# Reading the interface between a minibinder and ThiS

Our target was the thiamine biosynthesis protein ThiS, from Gammaproteobacteria.

Target sequence: MRVLVNGKPISLASRNISLLNLISEKSIAIEGCAIAINGHILPRNIWGETILTDGDQISLFQAIAGG

Starting binder: SVLIRINIEVKGQPAWLEVPAEEEEGGDGKPDGIPPEIALGFRQLVKHYDHIRKYLTKKERKLWKRVKRLAKKGRVAKSARLFLAILMALANRQ

The predicted pose of the binder on its target:
């Protein structure tokens, strides 16, 4: 299965993977982060139950510590 | 300092808008030095998310109008800070 994260294709081994699983697997920091799938902002409390579909476009919006 | 980093699209390719998370004193009121292609990519991103208005409070809709206005005026850094604040409010509210 493939999804797009900020325009980059990411290959996923599992078919039944949640948004939260993707976040954890790719070590994405979640504090200060908003996530959209296909242009729709997802409330943080449903990330664990949101199952990714092949071709999903995922956008991460975050504030990060500069250096 | 803390940066806001927003993925945008420039000529069909992923690109980054990076701006300070906090406004510098005395810097408000004039266009940023952001490259025109980056500013355009951000304006297109704001347009792409315009549909979120129906999920915003009355106060947030006023702020969203301000996001669009600031982006058009070339005040991209201030627009981007407000854009992220609104998205965070949506993500944390539900």
């Amino acid at each position: 299965m493939r999804v797009l994260v900020n325009g980059k294709p990411i290959s996923l081994a599992s078919r039944n993977i949640s948004l939260l699983n993707l976040i954890s697997e790719k070590s994405i920091a979640i504090e200060g982060c908003a996530i959209a799938i296909n242009g729709h902002i997802l409330p943080r409390n449903i990330w664990g139950e949101t199952i990714l579909t092949d071709g999903d476009q995922i956008s991460l919006f975050q504030a990060i510590a500069g250096g | 300092s803390v940066l806001i980093r927003i993925n945008i699209e420039v000529k069909g390719q992923p690109a980054w808008l990076e701006v300070p998370a906090e406004e510098e004193e005395g810097g408000d009121g004039k266009p940023d030095g952001i490259p025109p292609e980056i500013a355009l990519g951000f304006r297109q991103l704001v347009k792409h998310y315009d549909h979120i208005r129906k999920y915003l409070t009355k106060k947030e809709r006023k702020l969203w109008k301000r996001v669009k206005r600031l982006a058009k005026k070339g005040r991209v850094a201030k627009s981007a800070r407000l854009f992220l604040a609104i998205l965070m409010a949506l993500a944390n509210r539900q």

Every structure and every effect on binding that you will meet here was a computational prediction, not a measurement.

## 1. Positions 87 and 88

Our first candidate changed the binder's third helix: L to Y at position 87 and M to Y at position 88. L87 had rested against target I41 and F61, and M88 against target G32, C33 and A34.

The thing to know about this pair is that it greatly weakened the predicted interaction, leaving the starting design as the incumbent. No reliable bound arrangement emerged. Perhaps the rings were too bulky, though we could not blame either individually.

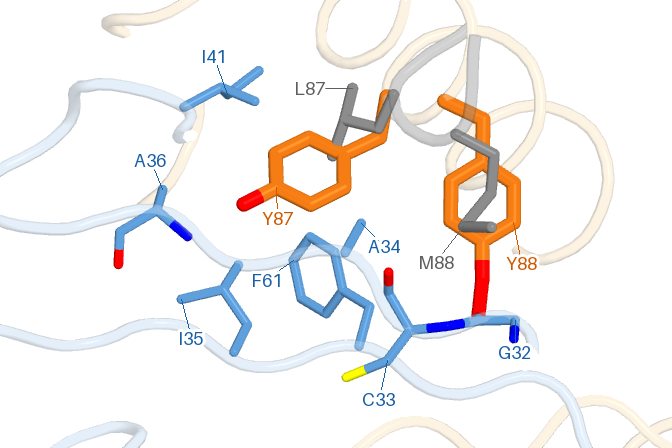
Binder positions 87 (L to Y) and 88 (M to Y), old side chains gray and new ones orange, with target residues including A34, I41 and F61 in blue. These views use one predicted model apiece and draw its polar contacts as dashes; only those that persist from model to model count as bonds in the text.

## 2. Positions 83 and 91

In the same helix came F to S at position 83 and A to L at position 91. F83 had touched target F61, while A91 met target A34 and shared a backbone hydrogen bond with target R44.

This variant lost a great deal of predicted affinity and could not be placed with confidence. Removing an aromatic contact or crowding a small residue's niche could each have been responsible.

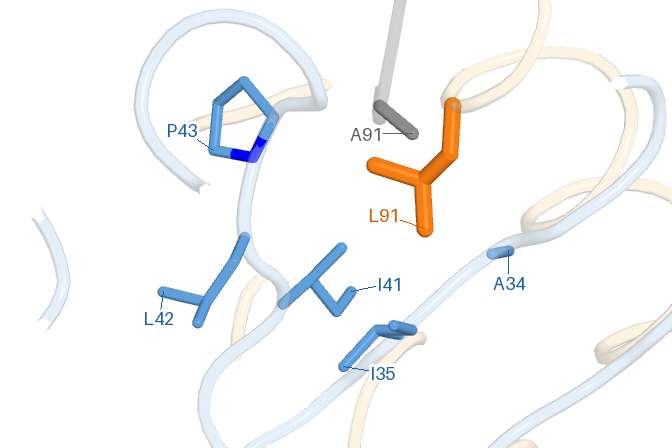
A to L at binder position 91, near target A34, I41 and P43.

## 3. Positions 2 and 7

On the binder's first strand, we had V to M at position 2 and N to P at position 7. V2 had only grazed target A63 through G66, and N7 had leaned on target N6.

Incorporating both boosted predicted affinity sharply, giving us a new incumbent. M2 settled against target A63 and I64, and P7 reached target L60 and F61 as well as N6. Broader nonpolar contact probably helped, although the credit belonged to the pair.

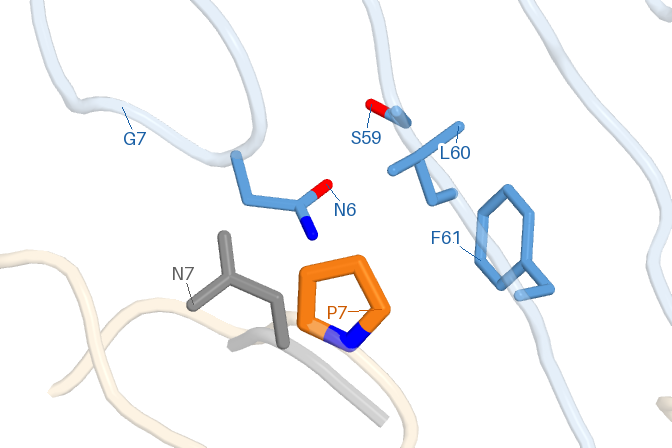
N to P at binder position 7, near target N6, L60 and F61.

## 4. Positions 1 and 7

Next were S to G at position 1 and P to N at position 7. At the binder's tip, S1 had made a backbone hydrogen bond with target G66; P7 had touched target N6, L60 and F61.

In summary, predicted binding went steeply downward, and the incumbent stayed. G1 kept the backbone bond. N7 touched target N6 and hydrogen-bonded to its backbone, but let go of L60 and F61. That pointed to proline's packing as valuable, though position 7 was never changed alone.

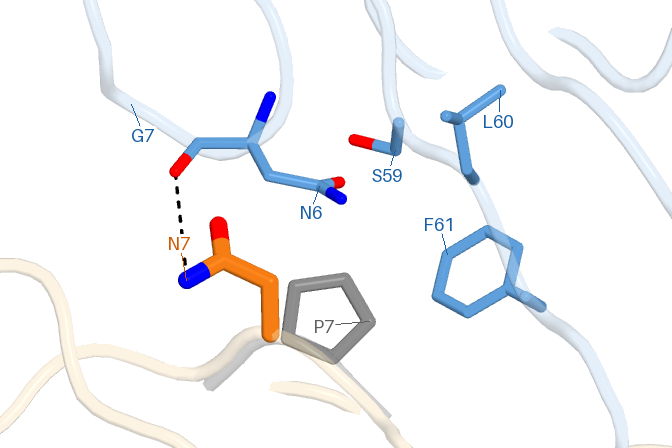
P to N at binder position 7, near target N6, L60 and F61.

## 5. Position 18

Here we had one mutation on the second strand, E to V at position 18. The glutamate had merely brushed target I64.

The variant was predicted to be a far weaker binder than the incumbent, with no trustworthy placement on the target. So faint a contact did not explain so large a loss.

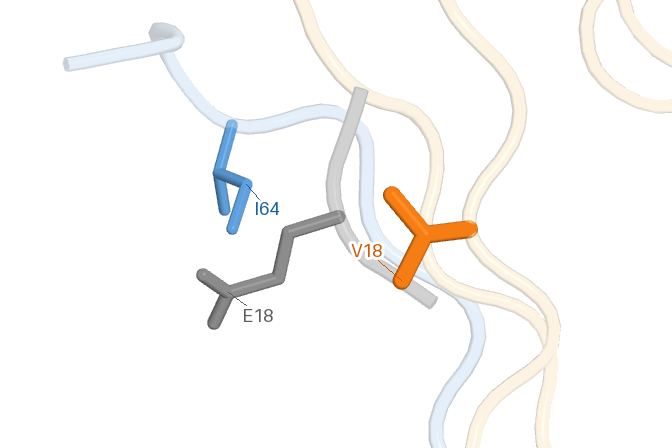
E to V at binder position 18, with target I64.

## 6. Position 51

In the first helix came H to Y at position 51. The histidine had hydrogen-bonded to the backbone of target G39.

What you should know is that this mutation weakened the modelled interaction and was dropped. Y51 bonded to the backbones of both target G39 and I41, but binder M88 lost target C33 and A34, and binder A91 also lost A34. The larger ring may have gained its extra bond by displacing the third helix.

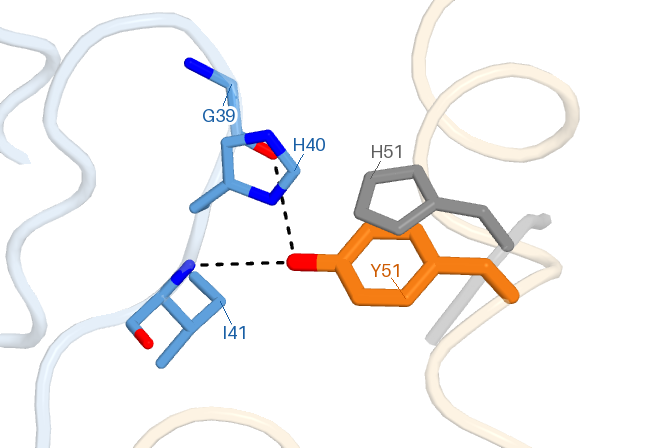
H to Y at binder position 51, beside target G39, H40 and I41.

## 7. Positions 16 and 55

This candidate combined W to Y at position 16 with Y to D at position 55. W16, on the second strand, had lain against target N6; Y55, in the first helix, had no lasting target contact.

The variant gained predicted affinity and became the incumbent. Y16 still lay against target N6 and now hydrogen-bonded to it, while D55 stayed out of the interface. A ring bearing a hydroxyl plausibly suited that polar neighbor, but I could not exclude a contribution from D55.

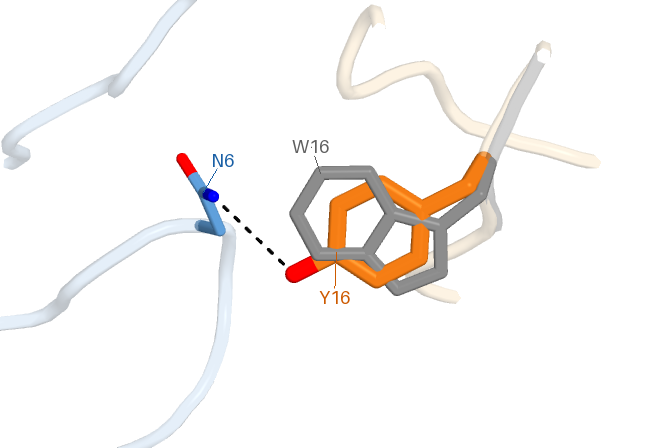
W to Y at binder position 16, beside target N6.

## 8. Positions 16 and 49

Then came Y to S at position 16 and Y to L at position 49. Y16 had held target N6, and Y49, in the first helix, had covered target A36, G39 and F61.

Incorporating these reduced computed affinity, so both tyrosines stayed. S16 had no stable partner, and L49 reached only target G39. The smaller side chains probably fell short, at one site or both.

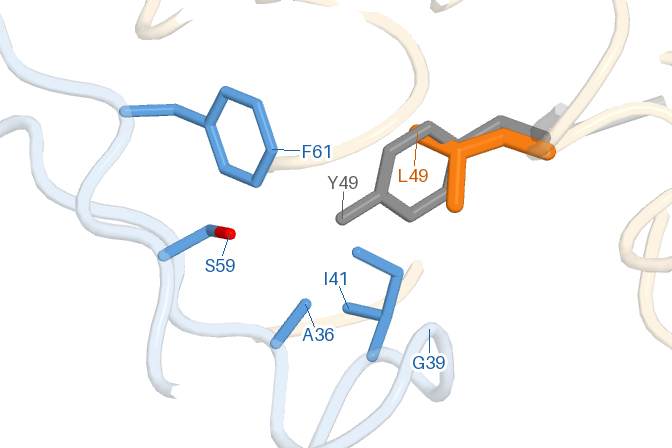
Y to L at binder position 49, near target A36, G39 and F61.

## 9. Position 6

Back on the first strand was I to E at position 6, where isoleucine had sat against target F61.

The direction for predicted binding was sharply downward, and the incumbent held. E6 still touched F61 and hydrogen-bonded to target S59, but binder P7 lost target L60 and binder P14 lost target G7. Burying a charge beside a phenyl ring likely cost more than the bond returned.

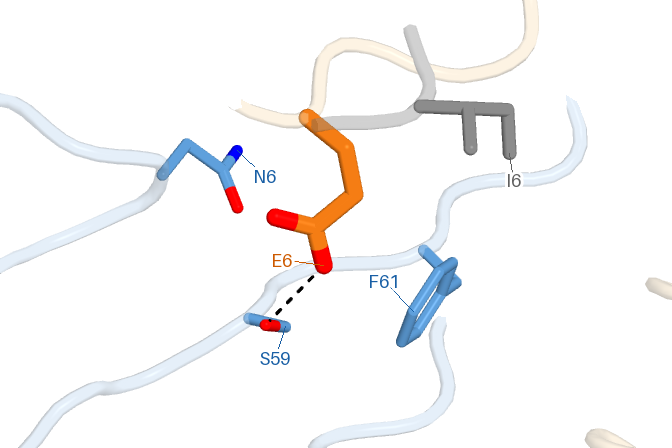
I to E at binder position 6, with the old binder laid onto the new pose, near target N6, S59 and F61.

## 10. Positions 5 and 6

This candidate paired R to L at position 5 with I to D at position 6. R5 had shared a backbone hydrogen bond with target Q62 and touched target I64; I6 had met target F61.

It was modelled as a much weaker binder than the incumbent. L5 now met target F61, and D6 bonded to target S59. The backbone bonds to target I64 and Q62 moved from binder L3 and R5 to M2 and I4. The strand had apparently slipped by one residue, perhaps keeping a nonpolar side chain against F61.

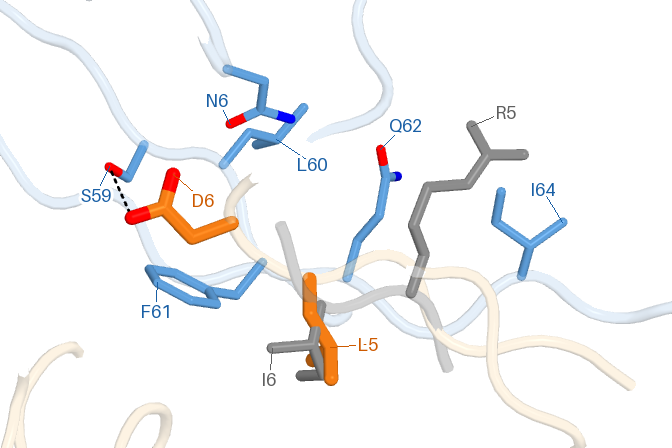
Binder positions 5 (R to L) and 6 (I to D), near target S59, F61, Q62 and I64.

## 11. Positions 2 and 9

On the same strand came M to L at position 2 and E to M at position 9. In this incumbent, M2 touched target A65, and E9 had no regular target partner.

The thing to know here is that the predicted interaction was essentially left alone, and neither mutation was kept. L2 met target A63 and I64, while M9 remained unengaged. Leucine seemed an adequate nonpolar substitute.

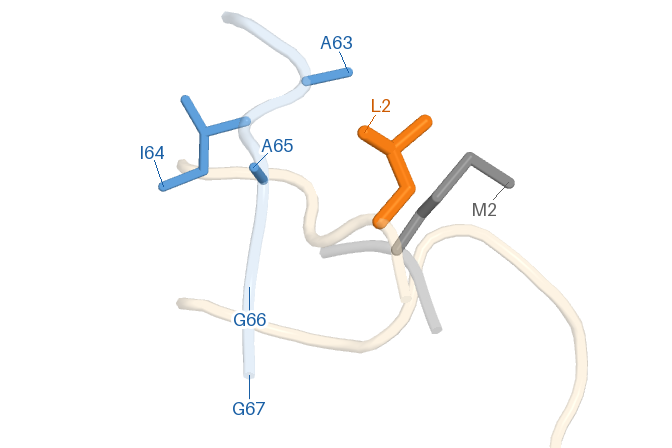
M to L at binder position 2, along target A63 through G67.

## 12. Position 48

Next was H to S at position 48, in the first helix, where histidine had just skimmed target G39.

This variant roughly kept its predicted affinity, and the incumbent remained. S48 made no persistent target contact, while binder Q94 gained a hydrogen bond to target N45. The histidine had probably contributed little.

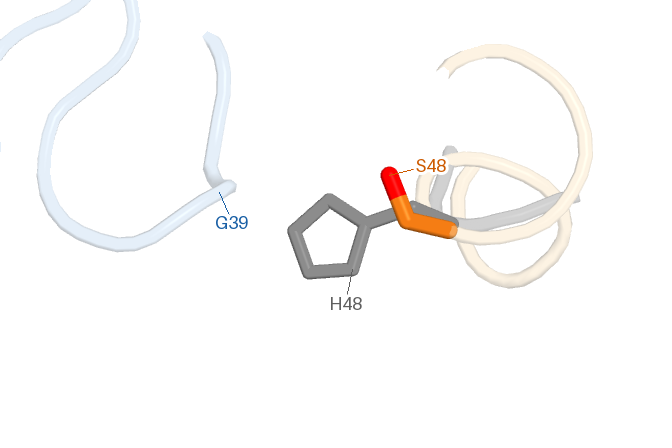
H to S at binder position 48, with target G39.

## 13. Positions 2 and 4

We returned to the first strand with M to I at position 2 and I to H at position 4. M2 had contacted target A65, and I4 target A63.

Incorporating them did not appreciably alter expected affinity, and neither went forward. I2 rested on target A63, while H4 only grazed target Q62 and A63. Both positions appeared forgiving.

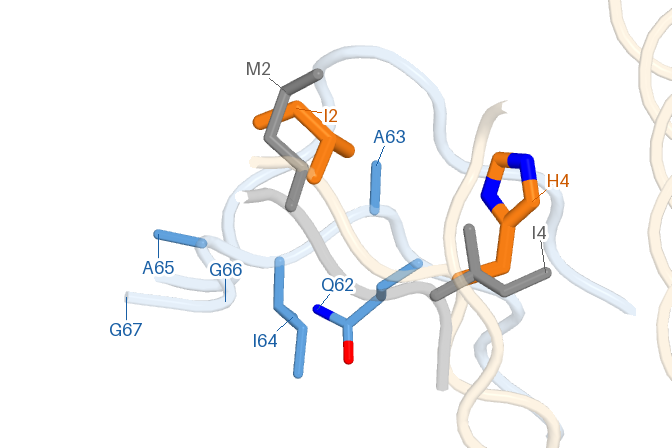
Binder positions 2 (M to I) and 4 (I to H), along target Q62 through G67.

## 14. Position 84

In the third helix came L to F at position 84. The leucine had touched target F61.

In short, predicted binding moved upward, and this candidate became the incumbent. F84 spanned target F61, Q62 and A63, although binder I4 loosened from A63. The broad ring likely covered this stretch of target strand better than leucine had.

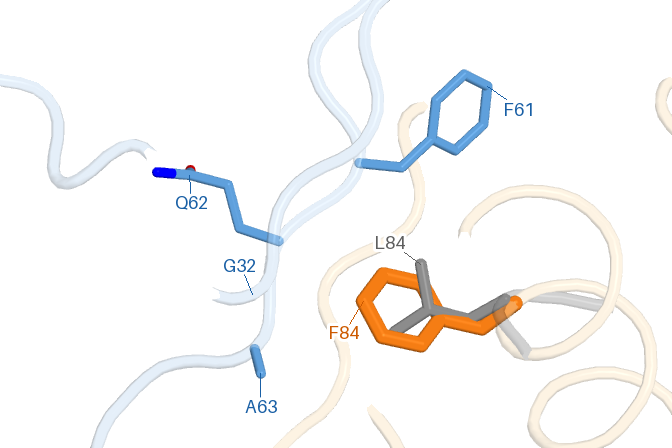
L to F at binder position 84, near target F61, Q62 and A63.

## 15. Position 14

On the second strand we had P to N at position 14. Proline had rested against G7 in a target loop.

In predicted binding, the variant was much the same as the incumbent, which stayed. N14 kept the contact and added a hydrogen bond to the backbone of target G7. That bond may simply have replaced one with water.

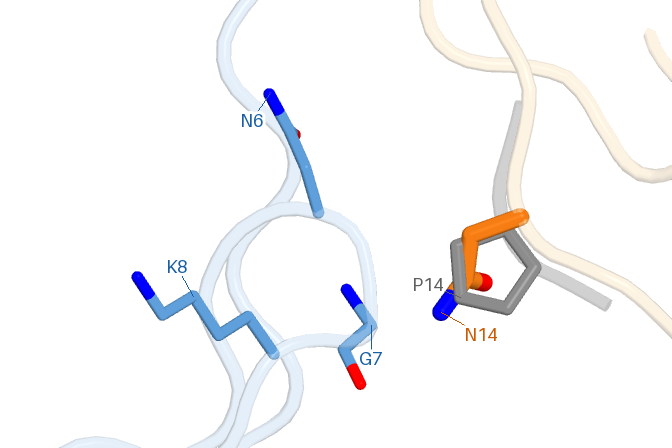
P to N at binder position 14, beside target N6, G7 and K8.

## 16. Position 4

This candidate carried I to S at position 4, on the first strand, where isoleucine now only brushed target Q62 and A63.

The point to remember is that it left the modelled interaction about where it was, and it was not retained. S4 faintly touched target Q62, suggesting again that this side chain mattered little.

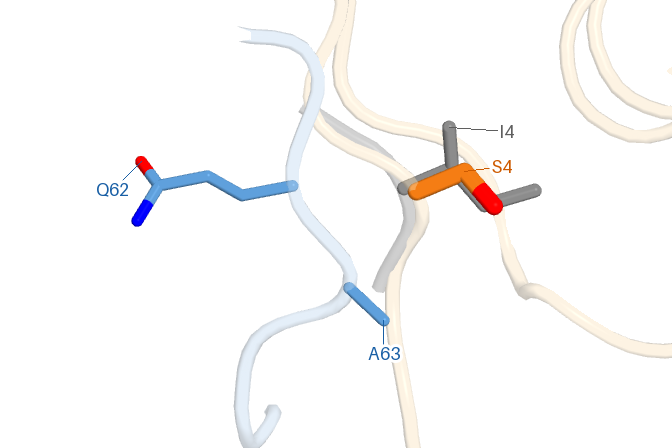
I to S at binder position 4, near target Q62 and A63.

## What the predictions favored

The best design carried V to M at position 2, N to P at position 7, W to Y at position 16, Y to D at position 55 and L to F at position 84. It was predicted to bind far better than the start.

Its sequence: SMLIRIPIEVKGQPAYLEVPAEEEEGGDGKPDGIPPEIALGFRQLVKHYDHIRKDLTKKERKLWKRVKRLAKKGRVAKSARLFFAILMALANRQ

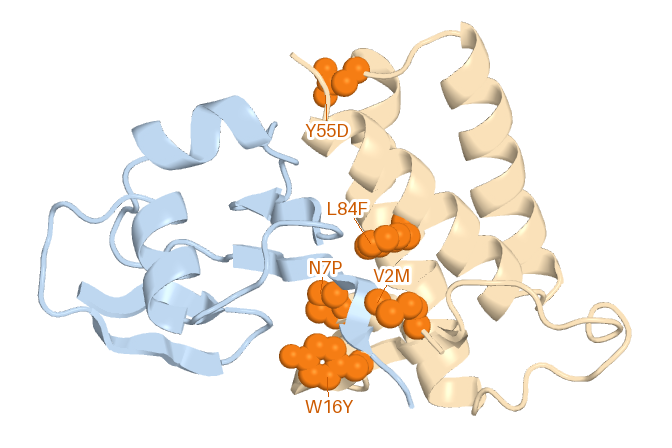
The whole final complex, target pale blue and binder pale orange, with side chains that differ from the start as orange spheres.

So what did ThiS want? The predictions favored a binder strand whose backbone at positions 1, 3 and 5 paired with target G66, I64 and Q62. They favored surrounding target F61 with nonpolar and aromatic side chains: binder I6, P7, Y49, F83, F84 and L87. Nearby, binder M88, L90 and a small A91 covered target G32 through A34 and I41. Hydrogen bonds completed the interface, from binder Y16 to target N6, H51 to target G39, and A91 and N92 to target R44.

Binder position 2 accepted several nonpolar residues, and positions 4, 9, 14 and 48 tolerated what was tried. The predictions disfavored acidic residues at 6, valine at 18 and tyrosine at 51. They also disfavored paired mutations that removed P7, enlarged 87, 88 or 91, or shrank 16, 49 or 83. Above all, they favored keeping the nonpolar packing over trading it for an extra hydrogen bond.